# Nanobody variants against a bacterial GNAT domain

This site on a bacterial Gcn5-related N-acetyltransferase (GNAT) domain posed a problem of mixed chemistry. Much of it consisted of loops, flanked by helix and strand, where hydrophobic side chains lay among polar groups. A binder had to cover the greasy patches without leaving polar atoms buried and unpaired.

Target sequence: MRLETERLLLRCWTENDAEDLFKYASDPAVGPIAGWAVHTSVENSRQIIRGVLSAPETYAVVLKRTRRPVGSIGLMIGAASNIGIPDTEGEIGFWIGVPYWGQGLIPEAVREVIRHGFEDLGLDRIWCGYFDGNTQSRRVQEKCGFTYQRTVEDVPCAIPGLLRTEHITCMSKQEWSSGR

Starting nanobody (VHH) sequence: QVQLVESGGGLVQAGGSLRLSCAASGFTGTLLVMAWFRRAPGKEREFVAAIKEYYGNTYYADSVKGRFTISRDHAKNTVSLQMNSLRPEDTAVYYCAAIFYGSILPDDENLYLYWGQGTRVTVSA

Predicted starting complex, target first:
Amino acid sequence: MRLETERLLLRCWTENDAEDLFKYASDPAVGPIAGWAVHTSVENSRQIIRGVLSAPETYAVVLKRTRRPVGSIGLMIGAASNIGIPDTEGEIGFWIGVPYWGQGLIPEAVREVIRHGFEDLGLDRIWCGYFDGNTQSRRVQEKCGFTYQRTVEDVPCAIPGLLRTEHITCMSKQEWSSGR
Amino acid sequence: QVQLVESGGGLVQAGGSLRLSCAASGFTGTLLVMAWFRRAPGKEREFVAAIKEYYGNTYYADSVKGRFTISRDHAKNTVSLQMNSLRPEDTAVYYCAAIFYGSILPDDENLYLYWGQGTRVTVSA
Repeated sequence: MRLETERLLLRCWTENDAEDLFKYASDPAVGPIAGWAVHTSVENSRQIIRGVLSAPETYAVVLKRTRRPVGSIGLMIGAASNIGIPDTEGEIGFWIGVPYWGQGLIPEAVREVIRHGFEDLGLDRIWCGYFDGNTQSRRVQEKCGFTYQRTVEDVPCAIPGLLRTEHITCMSKQEWSSGR
Repeated sequence: QVQLVESGGGLVQAGGSLRLSCAASGFTGTLLVMAWFRRAPGKEREFVAAIKEYYGNTYYADSVKGRFTISRDHAKNTVSLQMNSLRPEDTAVYYCAAIFYGSILPDDENLYLYWGQGTRVTVSA
């Protein structure tokens, strides 16, 4: 239900978060590099909360200091993942608002979601990916211990007419346990 | 405005086949998940099949595995459902559903934003 780190609370999104979500998700620097379109209104953000952000293991990244959400992190298990993985595996995805970049907040959240996936959910492997040119996401994945697996070209995304090159990374439970 | 239009429904005898089609229009972008749901008389809507655009992965309800095949024509922006070995319990209104977001549980109807009006399939004994 809730996960906690030094600076963050990871909790379910609620429709009351729509204004904070829109504040950050409407910035074209945030969504498009990760393959999703900017949010167009608070009501559009509320609809997204009601839909895709209500999925299991999908968390608002909340700063403890302000009690406000500033990003999202999710663990898409099995069929929820885009990359076709068994129910014993997950795919992690994340973003954070521009004012909070470069503060180590996303790596902090990612490490807790990785622990949760392996220890609490018993997953065998956690996957991640980044579209070509998303250097920030690549560095987060490297810092958190993900290793490169393959590159896939011509991957569709939610942006009209755009095909992307995606670099796929993963971490096994064994690898995670060995590097603790 | 996104529009989904189903076609191909009708009356068929048990053991027969039908092919449903869903044409999507009125948008720019990529529908990353397209699915079929159905509602039998007096029952709640239930998942039938889905296809994700990313890698073409397909998902089926247990009740239709091995009998139904979902496929997509990306160029025409259509999704089809080939229904073989039909049974009277397959009688339902079949709905096409879609969304521009790919990281969803394909069998959760609440995650889909766009829906067609449905096409009726009747399977007689």

Every structure and binding effect described here was predicted by computation, not measured. Each step compared one nanobody mutation with the parent sequence, meaning the best design up to that point. Residues were numbered sequentially along each chain rather than by an antibody scheme.

## Step 1: p.Pro106Ala

Alanine replaced Pro106 of CDR3, which rested against target Ala79. The variant underperformed in silico and was set aside. It could not be placed reliably on the target, so its contacts were unknown. The proline ring may have held the loop in a useful shape.

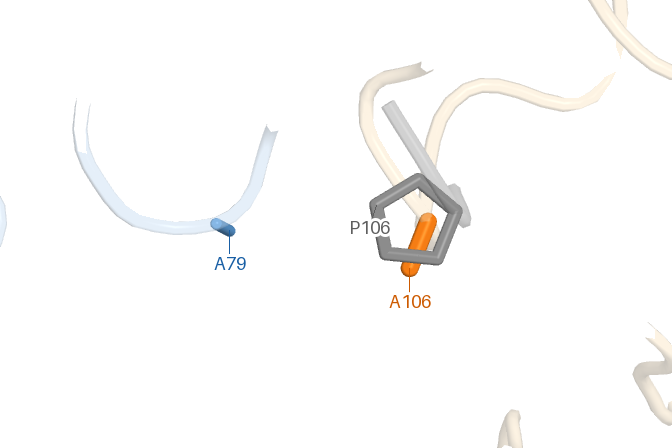
The p.Pro106Ala site, with the old side chain in gray, the new one in orange and target Ala79 in blue. These views use one predicted model apiece and draw its polar contacts as dashes; only those that persist from model to model count as bonds in the text.

## Step 2: p.Tyr54Arg

Tyr54 of CDR2, which lay against target Asn82, Val155 and Pro156, became arginine. This mutation was predicted to boost binding and entered the parent sequence. Arg54 formed a salt bridge with target Glu166, hydrogen-bonded to Asn82 and packed against Asn82, Phe131 and Val155. Binder Leu105 also gained contact with target Ala79. Arginine probably suited this mixed patch because its aliphatic stem preserved packing while its charged tip reached the carboxylate.

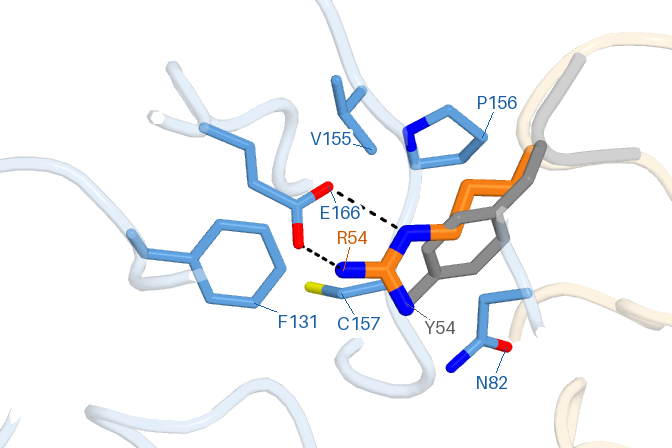
The p.Tyr54Arg site among target Asn82, Phe131, Val155, Pro156 and Glu166.

## Step 3: p.Gly29Leu

Leucine was substituted for Gly29 of CDR1, which only grazed target Ala158 and Pro160. The variant outperformed the parent sequence in silico by a wide margin and replaced it. Leu29 packed against target Ala37, and neighboring binder Thr30 gained a hydrogen bond to the backbone of target Ala158. The benefit plausibly came from both the new hydrophobic contact and a better-seated CDR1.

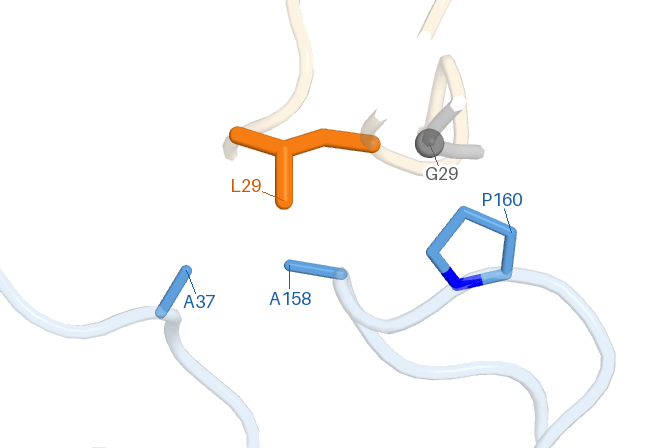
The p.Gly29Leu site with target Ala37, Ala158 and Pro160.

## Step 4: p.Tyr101Phe

This mutation removed the hydroxyl from Tyr101 of CDR3, which leaned on Ile48 and Val52 in a target helix. Predicted binding was essentially unchanged, and the parent sequence stayed. Phenylalanine kept both contacts, suggesting that the hydroxyl contributed little. A backbone hydrogen bond between binder Ile104 and target Ala80 disappeared without evident cost.

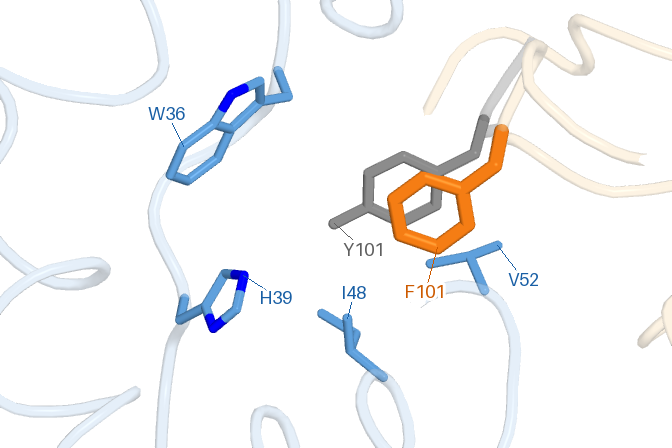
The p.Tyr101Phe site with target Trp36, His39, Ile48 and Val52.

## Step 5: p.Lys52Trp

Lys52 of CDR2, which hydrogen-bonded to the backbone of target Ala79, Ala80 and Ser81, was changed to tryptophan. The mutation was predicted to diminish binding sharply and was dropped. No dependable model of the complex emerged. A bulky indole presumably could not stand in for a compact ammonium group donating to several carbonyls at once.

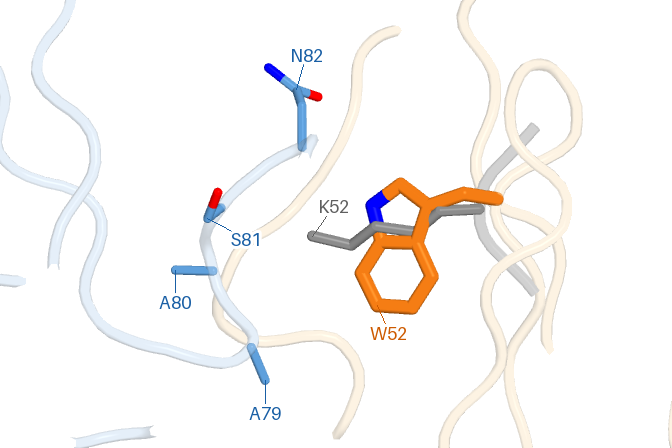
The p.Lys52Trp variant laid onto the earlier design's pose, beside target Ala79, Ala80, Ser81 and Asn82.

## Step 6: p.Thr28Val

Valine replaced the similarly shaped Thr28 of CDR1, which just brushed target Pro160. The variant ranked level with the parent sequence in silico and was not adopted. Val28 made the same marginal contact, while binder Ile104 lost its backbone hydrogen bond to target Ala80. Polarity seemed to matter little at this peripheral position.

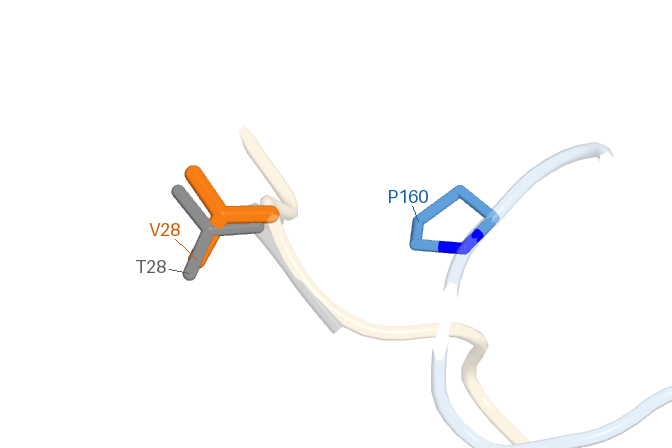
The p.Thr28Val site near target Pro160.

## Step 7: p.Pro106Ile

Pro106, the CDR3 residue sitting against target Ala79, became isoleucine. The variant underperformed severely in silico, so proline stayed. Ile106 scarcely reached Ala79, and binder Leu105 lost its contact with that residue. Although larger and still hydrophobic, isoleucine lacked the backbone constraint that probably positioned this stretch of the loop.

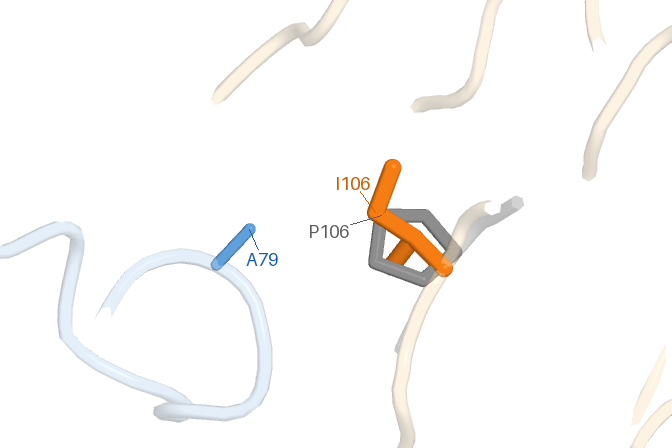
The p.Pro106Ile site beside target Ala79.

## Step 8: p.Gly102Glu

Glutamate was introduced at Gly102 of CDR3, which lightly touched target Ala80 and Asn82. Predicted binding diminished, and glycine was retained. Glu102 packed against Asn82, but binder Arg54 lost contact with target Phe131, and the backbone bond from binder Ile104 to target Ala80 was absent. Accommodating a charged side chain here may have disturbed the surrounding fit.

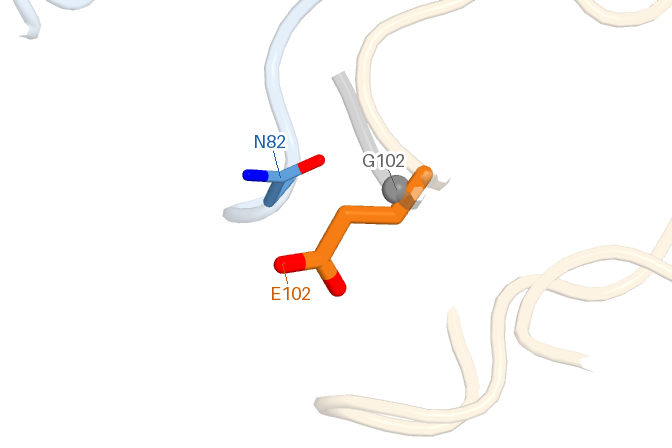
The p.Gly102Glu site beside target Asn82.

## Step 9: p.Ile104Met

Methionine replaced Ile104 of CDR3, which contacted target Val52 and shared a backbone hydrogen bond with target Ala80. In silico, the variant underperformed and was discarded. Met104 kept the hydrogen bond but lost the Val52 contact, suggesting that branched isoleucine fitted the helix surface better than a flexible, linear chain.

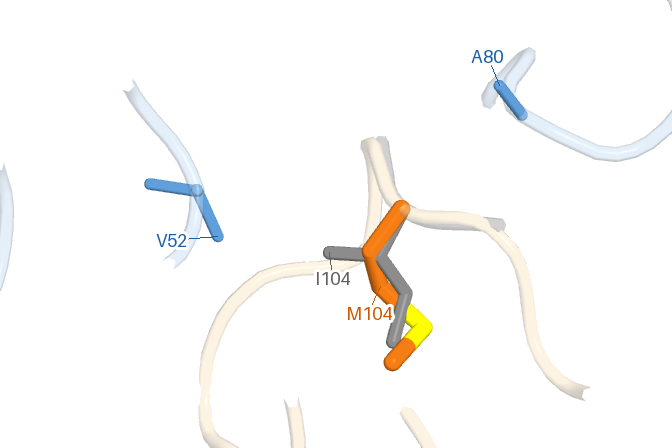
The p.Ile104Met site with target Val52 and Ala80.

## Step 10: p.Phe100Pro

Phe100 of CDR3, in only glancing contact with target Ala158, was changed to proline. The mutation was predicted to boost binding and was carried forward. Pro100 made no consistent contact with the target, so the contacts did not explain the gain. One possibility was that proline restrained CDR3 in a favorable conformation.

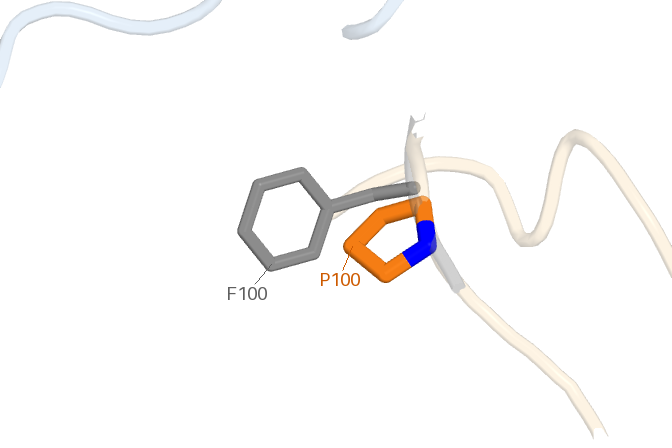
The p.Phe100Pro site, with no target residue near enough to draw.

## Step 11: p.Arg54Asn

Asparagine replaced Arg54 of CDR2, which paired with target Glu166 and packed against Asn82, Phe131 and Val155. The variant underperformed in silico, leaving the parent sequence in place. Asn54 still touched Asn82 and hydrogen-bonded to the backbone of target Pro156. That bond apparently did not repay the loss of the salt bridge and the wider packing.

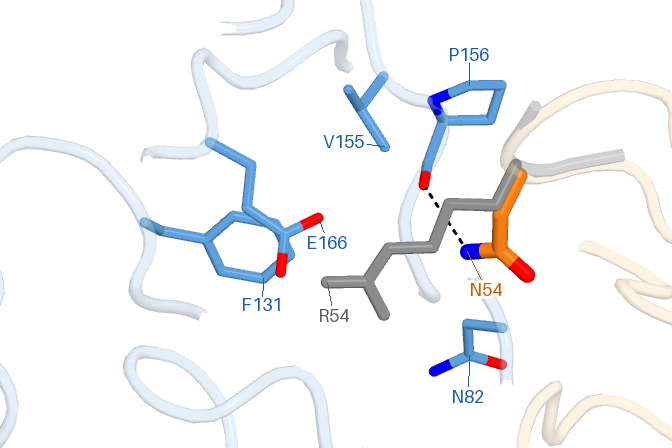
The p.Arg54Asn site among target Asn82, Phe131, Val155, Pro156 and Glu166.

## Step 12: p.Tyr101His

Tyr101, the CDR3 ring covering target Ile48 and Val52, became histidine. The computed outcome was about the same, and tyrosine was kept. His101 contacted only Val52, and binder Leu29 lost its packing against target Ala37. Those losses carried no clear penalty, and position 101 appeared tolerant of different aromatic rings.

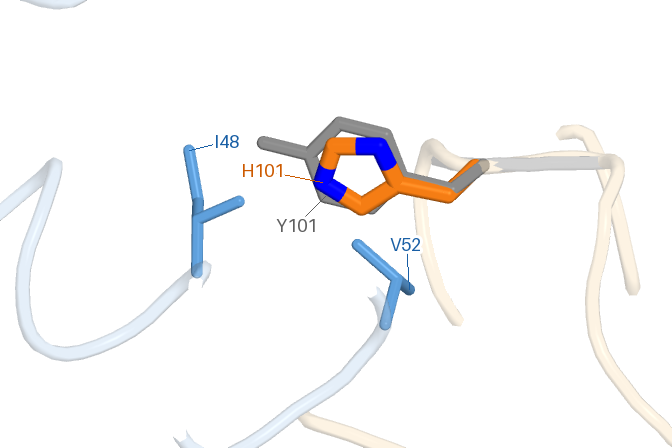
The p.Tyr101His site with target Ile48 and Val52.

## Step 13: p.Lys52His

Histidine took the place of Lys52, the CDR2 hydrogen-bond donor to the backbone of target Ala79, Ala80 and Ser81. Predicted binding diminished greatly, so lysine remained. As with tryptophan, the bound arrangement was too uncertain to interpret. Histidine, shorter and mostly neutral, probably lacked the reach and charge that suited this target loop.

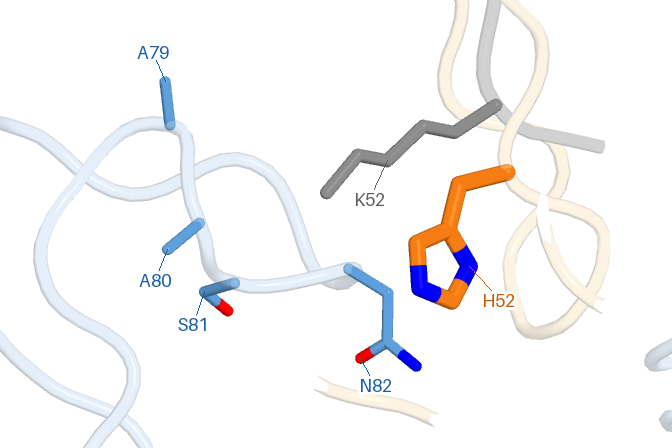
The p.Lys52His site with target Ala79, Ala80, Ser81 and Asn82.

## Step 14: p.Arg54Leu

Arg54 of CDR2, with its salt bridge to target Glu166 and contacts with Asn82, Phe131 and Val155, was changed to leucine. This mutation was predicted to diminish binding and was not kept. Leu54 packed against Asn82 and Val155 but engaged neither Phe131 nor Glu166. Together with tyrosine and asparagine, it pointed to a preference for length combined with positive charge.

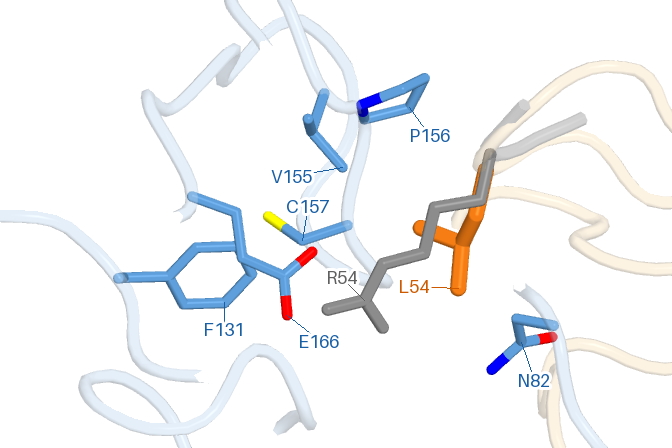
The p.Arg54Leu site among target Asn82, Phe131, Val155 and Glu166.

## Step 15: p.Leu29Tyr

Tyrosine replaced Leu29 of CDR1, which nestled against target Ala37. The variant underperformed the parent sequence in silico and was set aside. Tyr29 also packed against Ala37, so the contacts alone did not account for the difference. A large ring with a polar tip may simply have fitted less well.

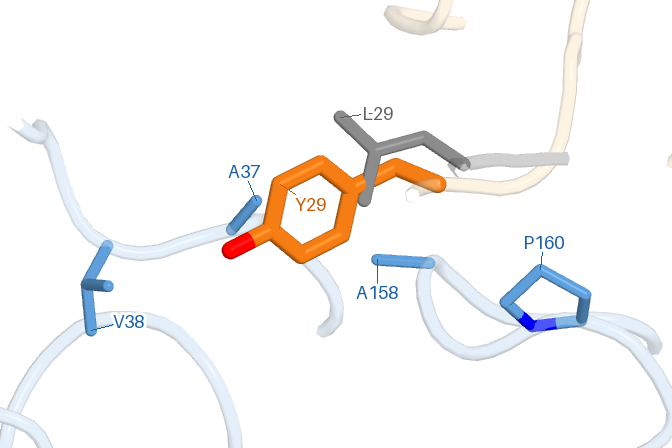
The p.Leu29Tyr site with target Ala37, Val38, Ala158 and Pro160.

## Step 16: p.Pro106Val

Valine was substituted for Pro106 of CDR3 at its contact with target Ala79. Binding was predicted to diminish steeply, and the parent sequence stood. Val106 only skimmed Ala79, and binder Leu105 no longer packed there. Both β-branched replacements cost more than alanine had, suggesting that branching added a penalty beyond the loss of the ring, although alanine was tried in an earlier parent sequence.

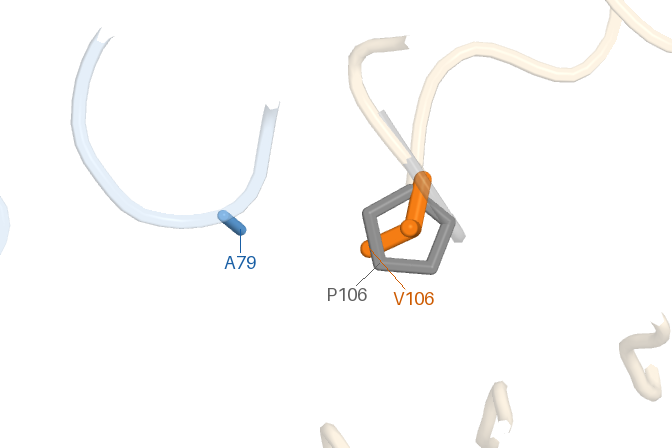
The p.Pro106Val site beside target Ala79.

## Step 17: p.Leu32Val

Leu32 of CDR1, which made faint contact with target Pro156 and Cys157, was shortened to valine. The variant underperformed heavily in silico and was dropped. Val32 had no persistent target contact, but so small a loss hardly explained so large an effect. Leucine may have supported the nanobody's own loops.

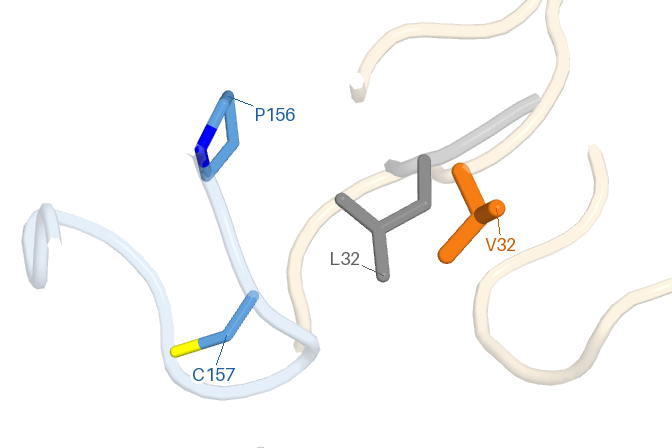
The p.Leu32Val site near target Pro156 and Cys157.

## Step 18: p.Ser103Phe

Phenylalanine replaced Ser103 of CDR3, which touched target Met76 and hydrogen-bonded to Asn82. Predicted binding held roughly steady, and serine stayed. Phe103 lost the hydrogen bond but spread across target Met76, Ser81, Asn82 and Glu91. The added packing perhaps just offset the missing polar interaction.

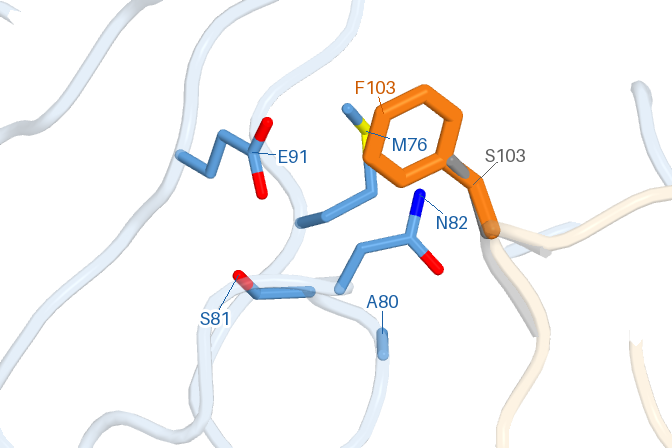
The p.Ser103Phe site with target Met76, Ala80, Ser81, Asn82 and Glu91.

## The design carrying p.Gly29Leu, p.Tyr54Arg and p.Phe100Pro

The best design in the series combined these three mutations. It far outperformed the starting nanobody in silico, and its interface was predicted with confidence.

Final sequence: QVQLVESGGGLVQAGGSLRLSCAASGFTLTLLVMAWFRRAPGKEREFVAAIKERYGNTYYADSVKGRFTISRDHAKNTVSLQMNSLRPEDTAVYYCAAIPYGSILPDDENLYLYWGQGTRVTVSA

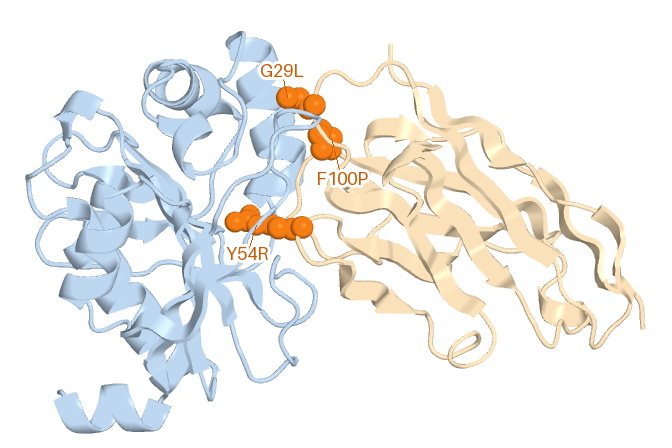
The whole final complex, with the target in pale blue, the binder in pale orange and the side chains that differ from the start as orange spheres.

## What the predictions favored

In CDR2, the predictions favored two long, positively charged side chains: Lys52 for the target backbone from Ala79 to Ser81, and Arg54 for target Glu166 and the adjacent hydrophobic surface. Binder Glu53, Tyr55 and Tyr59 added contacts but were not varied. In CDR1, leucine was preferred both at position 29, facing target Ala37, and at position 32, while Thr30 hydrogen-bonded to the backbone of target Cys157 and Ala158.

In CDR3, loop shape appeared to matter alongside packing. The predictions favored Pro100, Gly102 and Pro106, with Ile104 against target Val52. Binder positions 28, 101 and 103 tolerated the replacements tried, without a clear gain.

The mutations most to avoid, by these predictions, were aromatic rings at binder position 52, β-branched residues at 106 and valine at 32. Smaller penalties came with neutral residues at 54, tyrosine at 29, glutamate at 102 and methionine at 104.